Biochemist: The target is the ClpS core domain-containing adaptor protein from an unclassified Helicobacter: MNDNSLQKDSVLPIFNAVVILKDDDLTLEFLLSLLTSLFRKNEMEANDIIMDVYHNDESVVGIYTYDIAEYKTQLALGLARSLGESLRLELRRVA

The starting nanobody, numbered sequentially: QVQLQESGGGLVQAGGSLKLSCTASGLTSSINYLGWFRQIARKKREFVASILLSSGRANYLDSVKGRFIISRDDAKNTLYLQMNSLKPEDTAVYYCAAVRFGVEDGEFVLENYWGQGTQVTVSS

Structure prediction before any mutation:
Amino acid sequence: MNDNSLQKDSVLPIFNAVVILKDDDLTLEFLLSLLTSLFRKNEMEANDIIMDVYHNDESVVGIYTYDIAEYKTQLALGLARSLGESLRLELRRVA
Amino acid sequence: QVQLQESGGGLVQAGGSLKLSCTASGLTSSINYLGWFRQIARKKREFVASILLSSGRANYLDSVKGRFIISRDDAKNTLYLQMNSLKPEDTAVYYCAAVRFGVEDGEFVLENYWGQGTQVTVSS
Repeated sequence: MNDNSLQKDSVLPIFNAVVILKDDDLTLEFLLSLLTSLFRKNEMEANDIIMDVYHNDESVVGIYTYDIAEYKTQLALGLARSLGESLRLELRRVA
Repeated sequence: QVQLQESGGGLVQAGGSLKLSCTASGLTSSINYLGWFRQIARKKREFVASILLSSGRANYLDSVKGRFIISRDDAKNTLYLQMNSLKPEDTAVYYCAAVRFGVEDGEFVLENYWGQGTQVTVSS
């Protein structure tokens, strides 16, 4: 008898990916600053994300619990808007 | 301490020009952007123009693009907004701003610094 009902319920948080979409109007220096600050990427990770966006039109910036992913996404979009930067982010549930 | 003081506002006829100044003190290397915002009565403060300090790249609100020019003079620690072809809808209080975002002690920080504002009134 296999009883794992206790592990199926809200013990584990639901994860979301923050995904950046390609945008030709986005300033590279703003994106680098955002990745290395709000999203806590090192130089290598940030460059990999930028290369992914260039080659695949999108990249996963990070995977977080829903509340953290939403917070970081809203903060990044608000900051970009207040600076005139064209930033496109999506939240995607991780299965 | 970052301190910002605007000047150069006033009354001008439509089609005229004004140049706003913002004297900054206490700027650190952690400031990413300087910029101008405006507040039209009973509305939220809106972005007008910004300049990225690392490269000098400027961004503009679409409705002012081609009419307004942001610039800075590092020797004087002064940010400028040259406003040309002014329209009555440009009437607002204009604010200088400095934006700092980064990591401090392992934590993300975001700080905005504002001046007191300078009134620009464009008469028809």

Structural biologist: All structures and binding effects here are computed, and none has been checked by experiment.

Biochemist: What do G106E and F108Y do in CDR3? Gly106's backbone hydrogen-bonds to target Arg40, while Phe108 rests against target Ser37, Leu38 and Leu75.

Structural biologist: This variant underperforms the starting template in silico and has no reliable pose. A hydroxyl may suit those leucines poorly, but either replacement could be responsible.

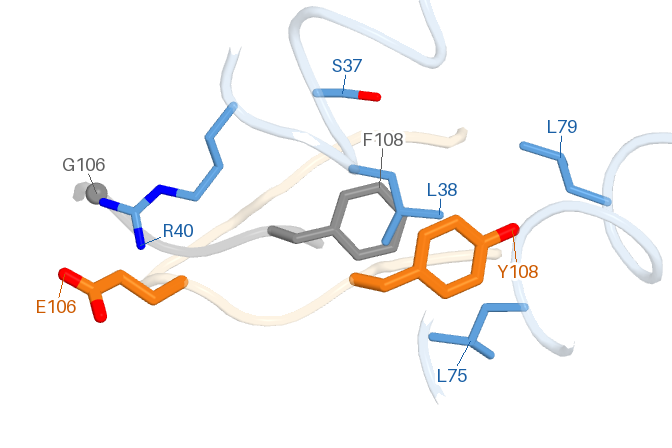
F108Y and G106E near target Ser37, Leu38, Arg40, Leu75 and Leu79, with old side chains gray, new ones orange and target residues blue. Each close-up shows one of several predicted models, with close polar atoms joined by dashes; the text counts only contacts that most of the models share.

Biochemist: And N59L with F108I? Asn59, in CDR2, hydrogen-bonds to the target's Leu83 backbone and Glu85, and touches its Gly84.

Structural biologist: The modelled interaction gets weaker, and placement is uncertain. Leucine cannot make those side-chain hydrogen bonds, and isoleucine may fill Phe108's space poorly.

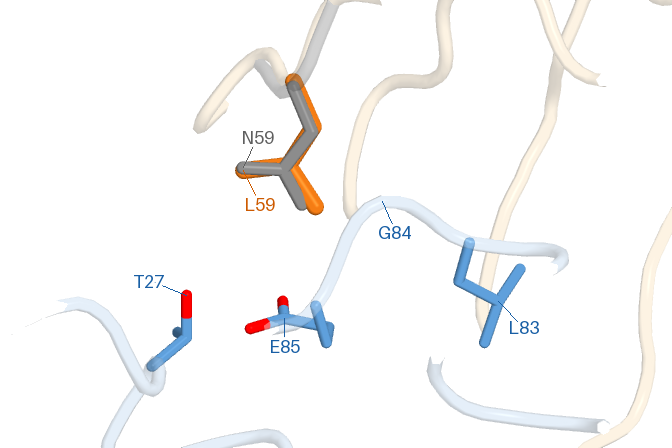
N59L overlaid on the template pose, near target Thr27, Leu83, Gly84 and Glu85.

Biochemist: What about S54A and E107Y? Ser54, in CDR2, grazes target Glu29; Glu107, in CDR3, has no lasting contact.

Structural biologist: The pair underperforms in silico, without a dependable pose. Such sparse contacts don't explain why.

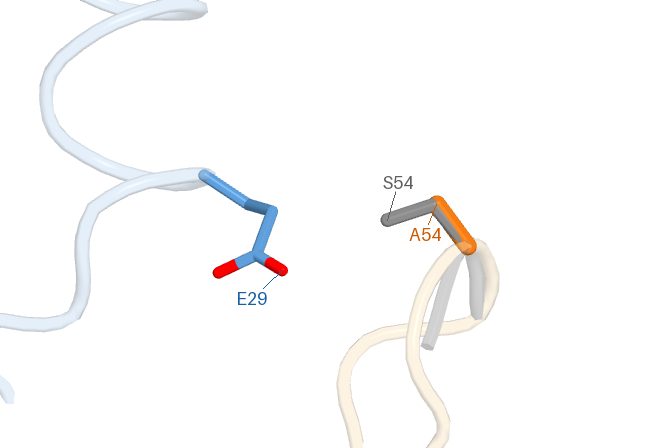
S54A overlaid on the template pose, beside target Glu29.

Biochemist: Ser55 also skims target Glu29. How does S55R fare with G106S, at the Arg40 contact?

Structural biologist: It yields a weaker modelled interaction and no clear placement. Arginine might seem suited to Glu29, but its bulk or the loss of glycine's flexibility could interfere.

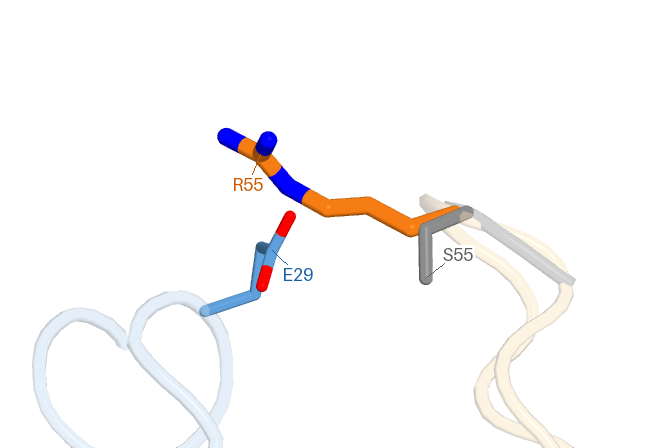
S55R overlaid on the template pose, beside target Glu29.

Biochemist: Take Y33F with N59S. Tyr33, in CDR1, lies against target Phe30 and Leu83 and, like Asn59, hydrogen-bonds to target Glu85.

Structural biologist: That variant underperforms in silico, its pose unresolved. Removing the hydroxyl and shortening residue 59 may deprive Glu85 of both partners.

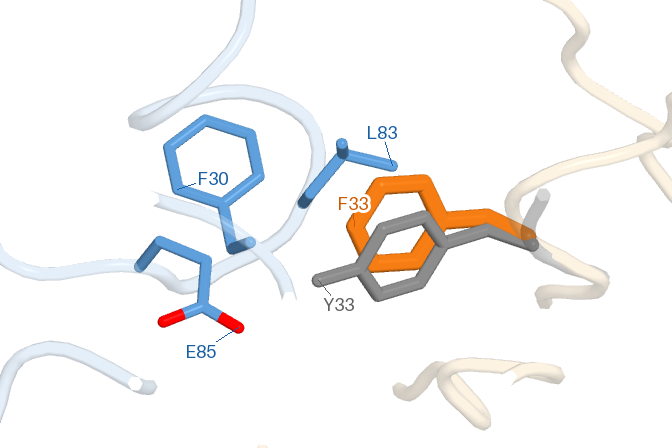
Y33F overlaid on the template pose, near target Phe30, Leu83 and Glu85.

Biochemist: And G102P with L110V in CDR3? Gly102 brushes target Ser37, and Leu110 just reaches target Leu75 and Leu79.

Structural biologist: The modelled interaction weakens, with no trustworthy pose. Little direct contact is at stake, so altered loop shape is a possible cause.

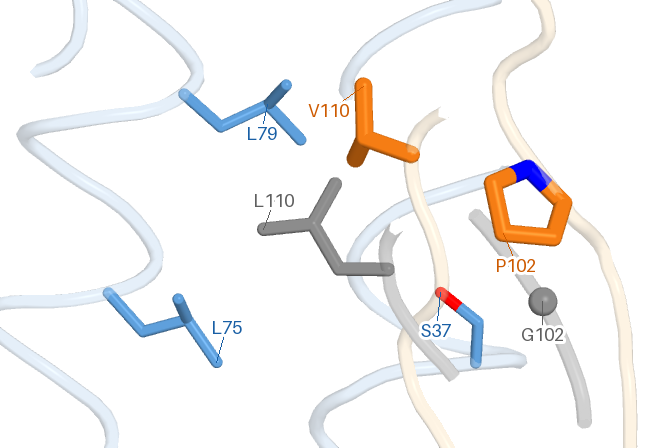
G102P and L110V near target Ser37, Leu75 and Leu79.

Biochemist: In the same loop, Val99 sits against target Leu83, and Val103 against target Ser37. What of V99I with V103P?

Structural biologist: Together they underperform in silico and leave the placement unsettled. Isoleucine could crowd Leu83, or proline could distort the loop.

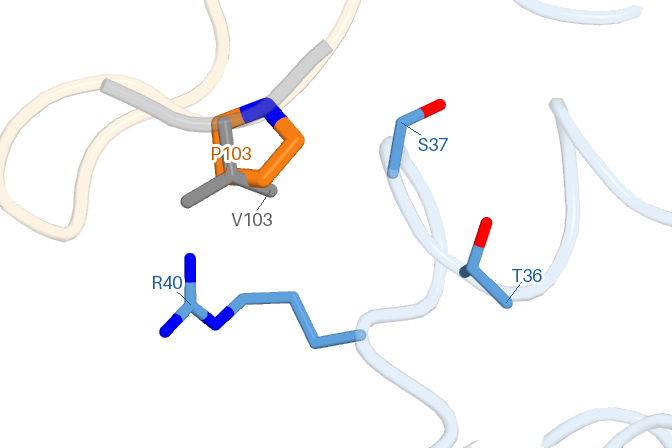
V103P near target Thr36, Ser37 and Arg40.

Biochemist: How about N32K with G106D? Asn32, in CDR1, has no regular contact, and Gly106 offers target Arg40 only its backbone.

Structural biologist: The modelled interaction gets stronger, and this becomes the template. Asp106 keeps the backbone bond and adds a salt bridge to Arg40, while Lys32 grazes target Ser33. Binder Val103 now packs against Arg40, and binder Leu110 against target Leu79. The charge pairing plausibly helps, though Lys32 may contribute. Glutamate's earlier showing could reflect its extra length or the accompanying F108Y.

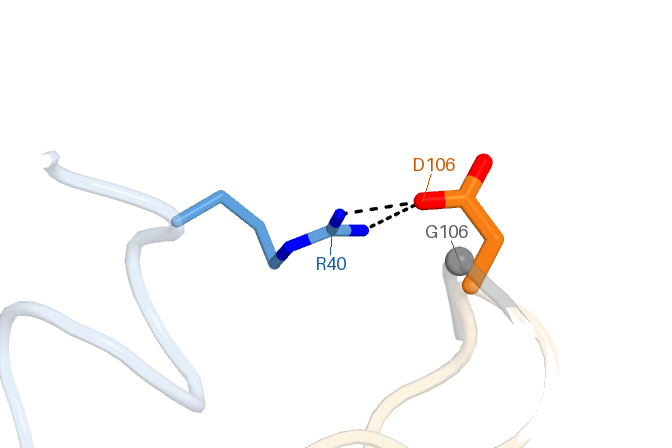
G106D beside target Arg40.

Biochemist: What follows from S54R with L110N? Ser54 has its faint contact with target Glu29, and Leu110 now leans on target Leu79.

Structural biologist: Performance in silico is essentially unchanged, so the template stays. Arg54 and Asn110 only graze those respective partners, and binder Arg57 loses its hydrogen bond to target Thr27. Neither replaced side chain appears essential.

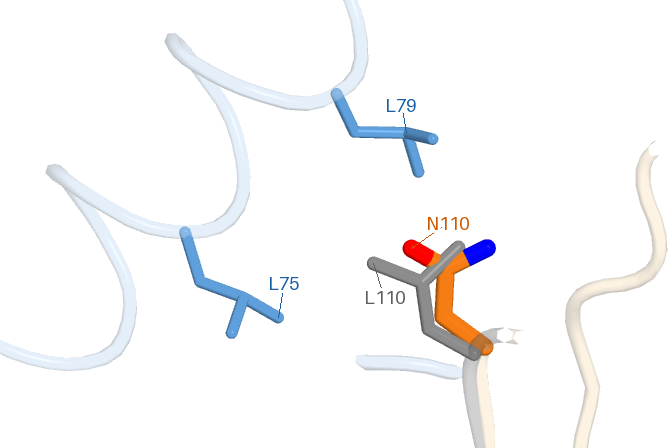
L110N near target Leu75 and Leu79.

Biochemist: And F101N with F108M? Phe101, in CDR3, covers target Phe30, Ser33 and Leu79; Phe108 covers target Ser37, Leu38 and Leu75.

Structural biologist: The modelled interaction becomes far weaker, with no credible pose. Removing both rings probably leaves this largely hydrophobic helical surface poorly covered.

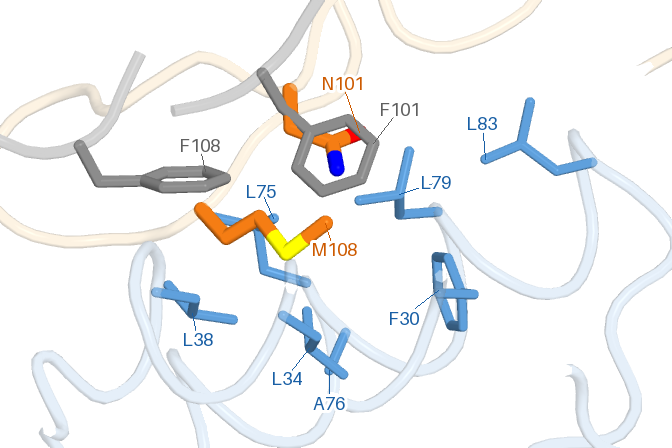
F101N and F108M overlaid on the template pose, near target Phe30, Leu34, Leu38, Leu75, Ala76, Leu79 and Leu83.

Biochemist: Consider S50T with S54E in CDR2. Ser50 hydrogen-bonds to the target's Leu83 backbone, and Ser54 lies at the edge of its Glu29.

Structural biologist: This variant outperforms the template in silico and replaces it. Thr50 retains the bond and also packs against Leu83, while Glu54 hardly contacts Glu29. Threonine's extra methyl is the likelier benefit, although it is never tested alone.

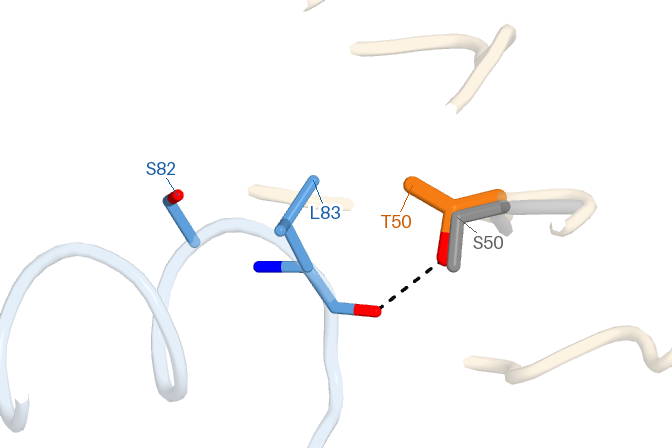
S50T near target Ser82 and Leu83.

Biochemist: What about N59S with V99P? Asn59 bonds to the target's Leu83 backbone and Glu85, and Val99 touches that same leucine.

Structural biologist: The variant underperforms badly in silico. Pro99 still meets Leu83, but Ser59 trades both hydrogen bonds for one to the target's Gly84 backbone. The bond from binder Arg57 to target Thr27 also goes. Serine seems too short to span Asn59's partners, and proline may strain CDR3.

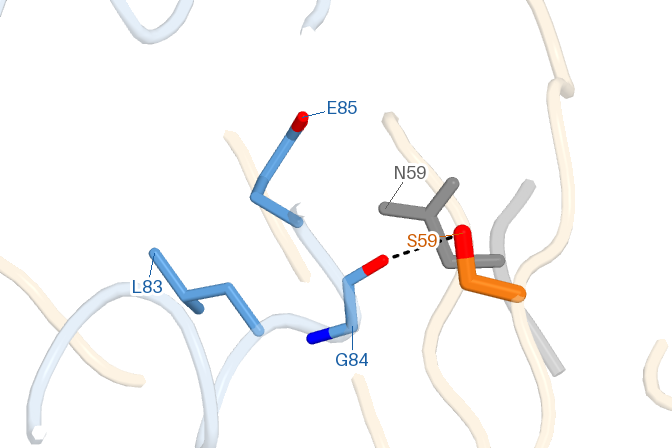
N59S near target Leu83, Gly84 and Glu85.

Biochemist: And F101H with D106A? Phe101 spans target Phe30, Ser33 and Leu79, while Asp106 pairs with target Arg40.

Structural biologist: A much weaker modelled interaction results, without a convincing pose. Alanine cannot form the salt bridge, and histidine is more polar than phenylalanine; both may matter.

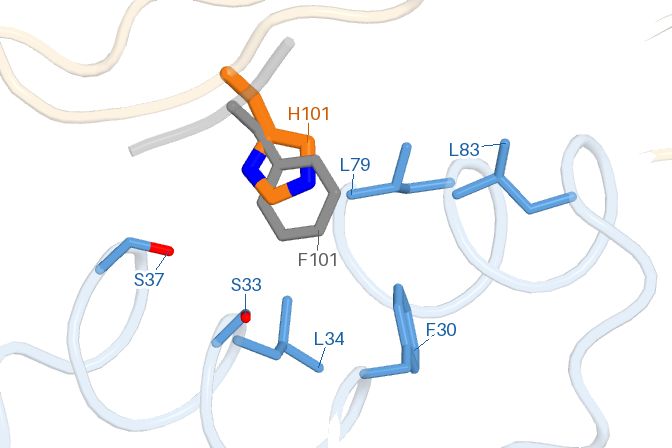
F101H overlaid on the template pose, near target Phe30, Ser33, Leu34, Ser37, Leu79 and Leu83.

Biochemist: How does L110N fare with N112W? Leu110 contacts target Leu79, whereas Asn112, also in CDR3, has no consistent partner.

Structural biologist: The modelled interaction strengthens, making this the template. Trp112 lies against target Ser82 and Leu83, while Asn110 only brushes Leu79. Binder Lys32 and Tyr33 gain packing against target Ser33 and Glu85, respectively, though binder Glu54 now sits near the like-charged target Glu29. Since L110N brought no gain alongside S54R, tryptophan's broad ring is the probable source.

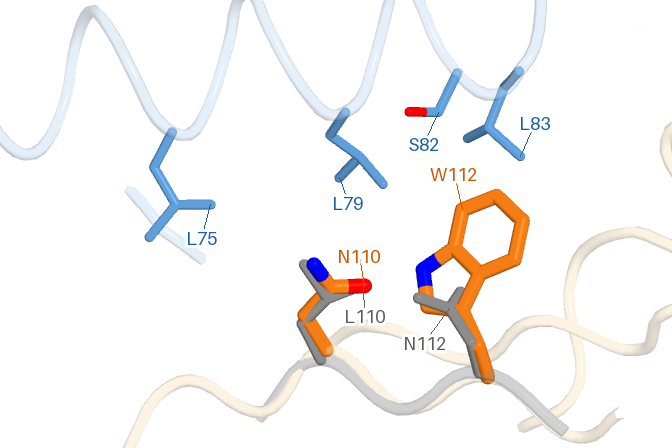
N112W and L110N near target Leu75, Leu79, Ser82 and Leu83.

Biochemist: And T50K with E54R? Thr50 both bonds to and packs against target Leu83, and Glu54 has that acidic neighbour.

Structural biologist: In silico, it underperforms by a wide margin. Lys50 keeps the Leu83 contacts and forms a salt bridge with target Glu85, while Arg54 finds no steady partner. However, the pose shifts, and binder Tyr33 loses its contacts with target Phe30 and Glu85. Arginine at 54 was tolerated earlier, so I suspect the long lysine disrupts Tyr33's fit.

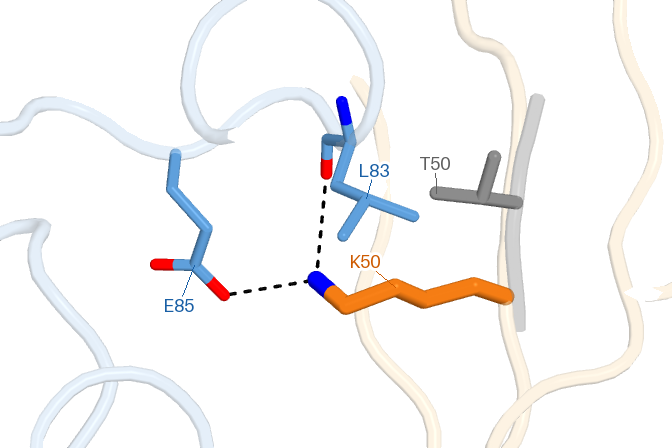
T50K near target Leu83 and Glu85.

Biochemist: What about V99L with F101E? Val99 meets target Leu83, and Phe101 sits on target Phe30, Ser33 and Leu79.

Structural biologist: The modelled interaction gets far weaker, and no pose is dependable. Burying a charge against Phe30 and Leu79 is probably costly, though Leu99's share is unknown.

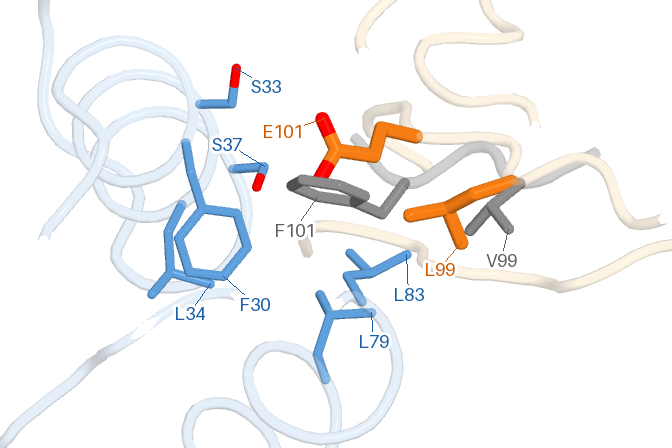
V99L and F101E overlaid on the template pose, near target Phe30, Ser33, Leu34, Ser37, Leu79 and Leu83.

Biochemist: Which design comes out best overall?

Structural biologist: The template carrying N32K, S50T, S54E, G106D, L110N and N112W. It far outperforms the start in silico, with a confidently predicted interface.

Its sequence is: QVQLQESGGGLVQAGGSLKLSCTASGLTSSIKYLGWFRQIARKKREFVATILLESGRANYLDSVKGRFIISRDDAKNTLYLQMNSLKPEDTAVYYCAAVRFGVEDDEFVNEWYWGQGTQVTVSS

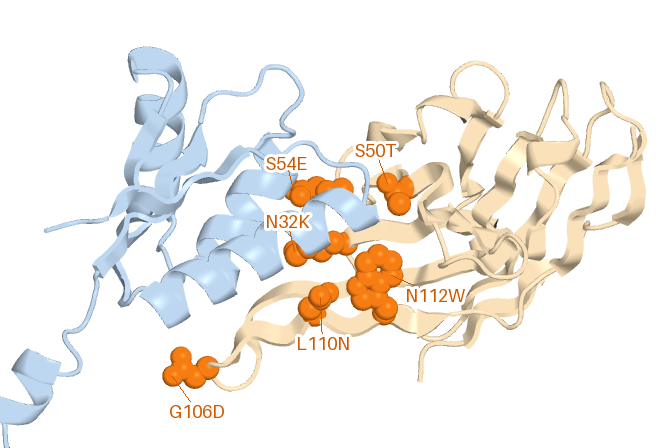
The final complex, with the target pale blue, the binder pale orange and side chains differing from the start as orange spheres.

Biochemist: So what does this target want from a binder?

Structural biologist: The predictions favor aromatic cover for its helices: binder Phe101 over target Phe30 and Leu79, Phe108 over target Leu38 and Leu75, and Trp112 over target Ser82 and Leu83. That Leu83 is a hub, also packed by binder Tyr33, Phe47, Thr50 and Val99.

For the target's loops, they favor polar groups of suitable reach: a small hydroxyl-bearing residue at binder position 50 for the Leu83 backbone, Asn59 for that backbone and Glu85, Tyr33's hydroxyl for Glu85, Arg57 for Thr27, and a short acid at 106 for Arg40. Binder positions 54 and 110 appear more tolerant.

With the caveat that every replacement came in a pair, the predictions argue against polar residues at 101, changes to Phe108 or Asn59, prolines at 99, 102 or 103, and a long charged side chain at 50, where a new salt bridge comes with the loss of established contacts.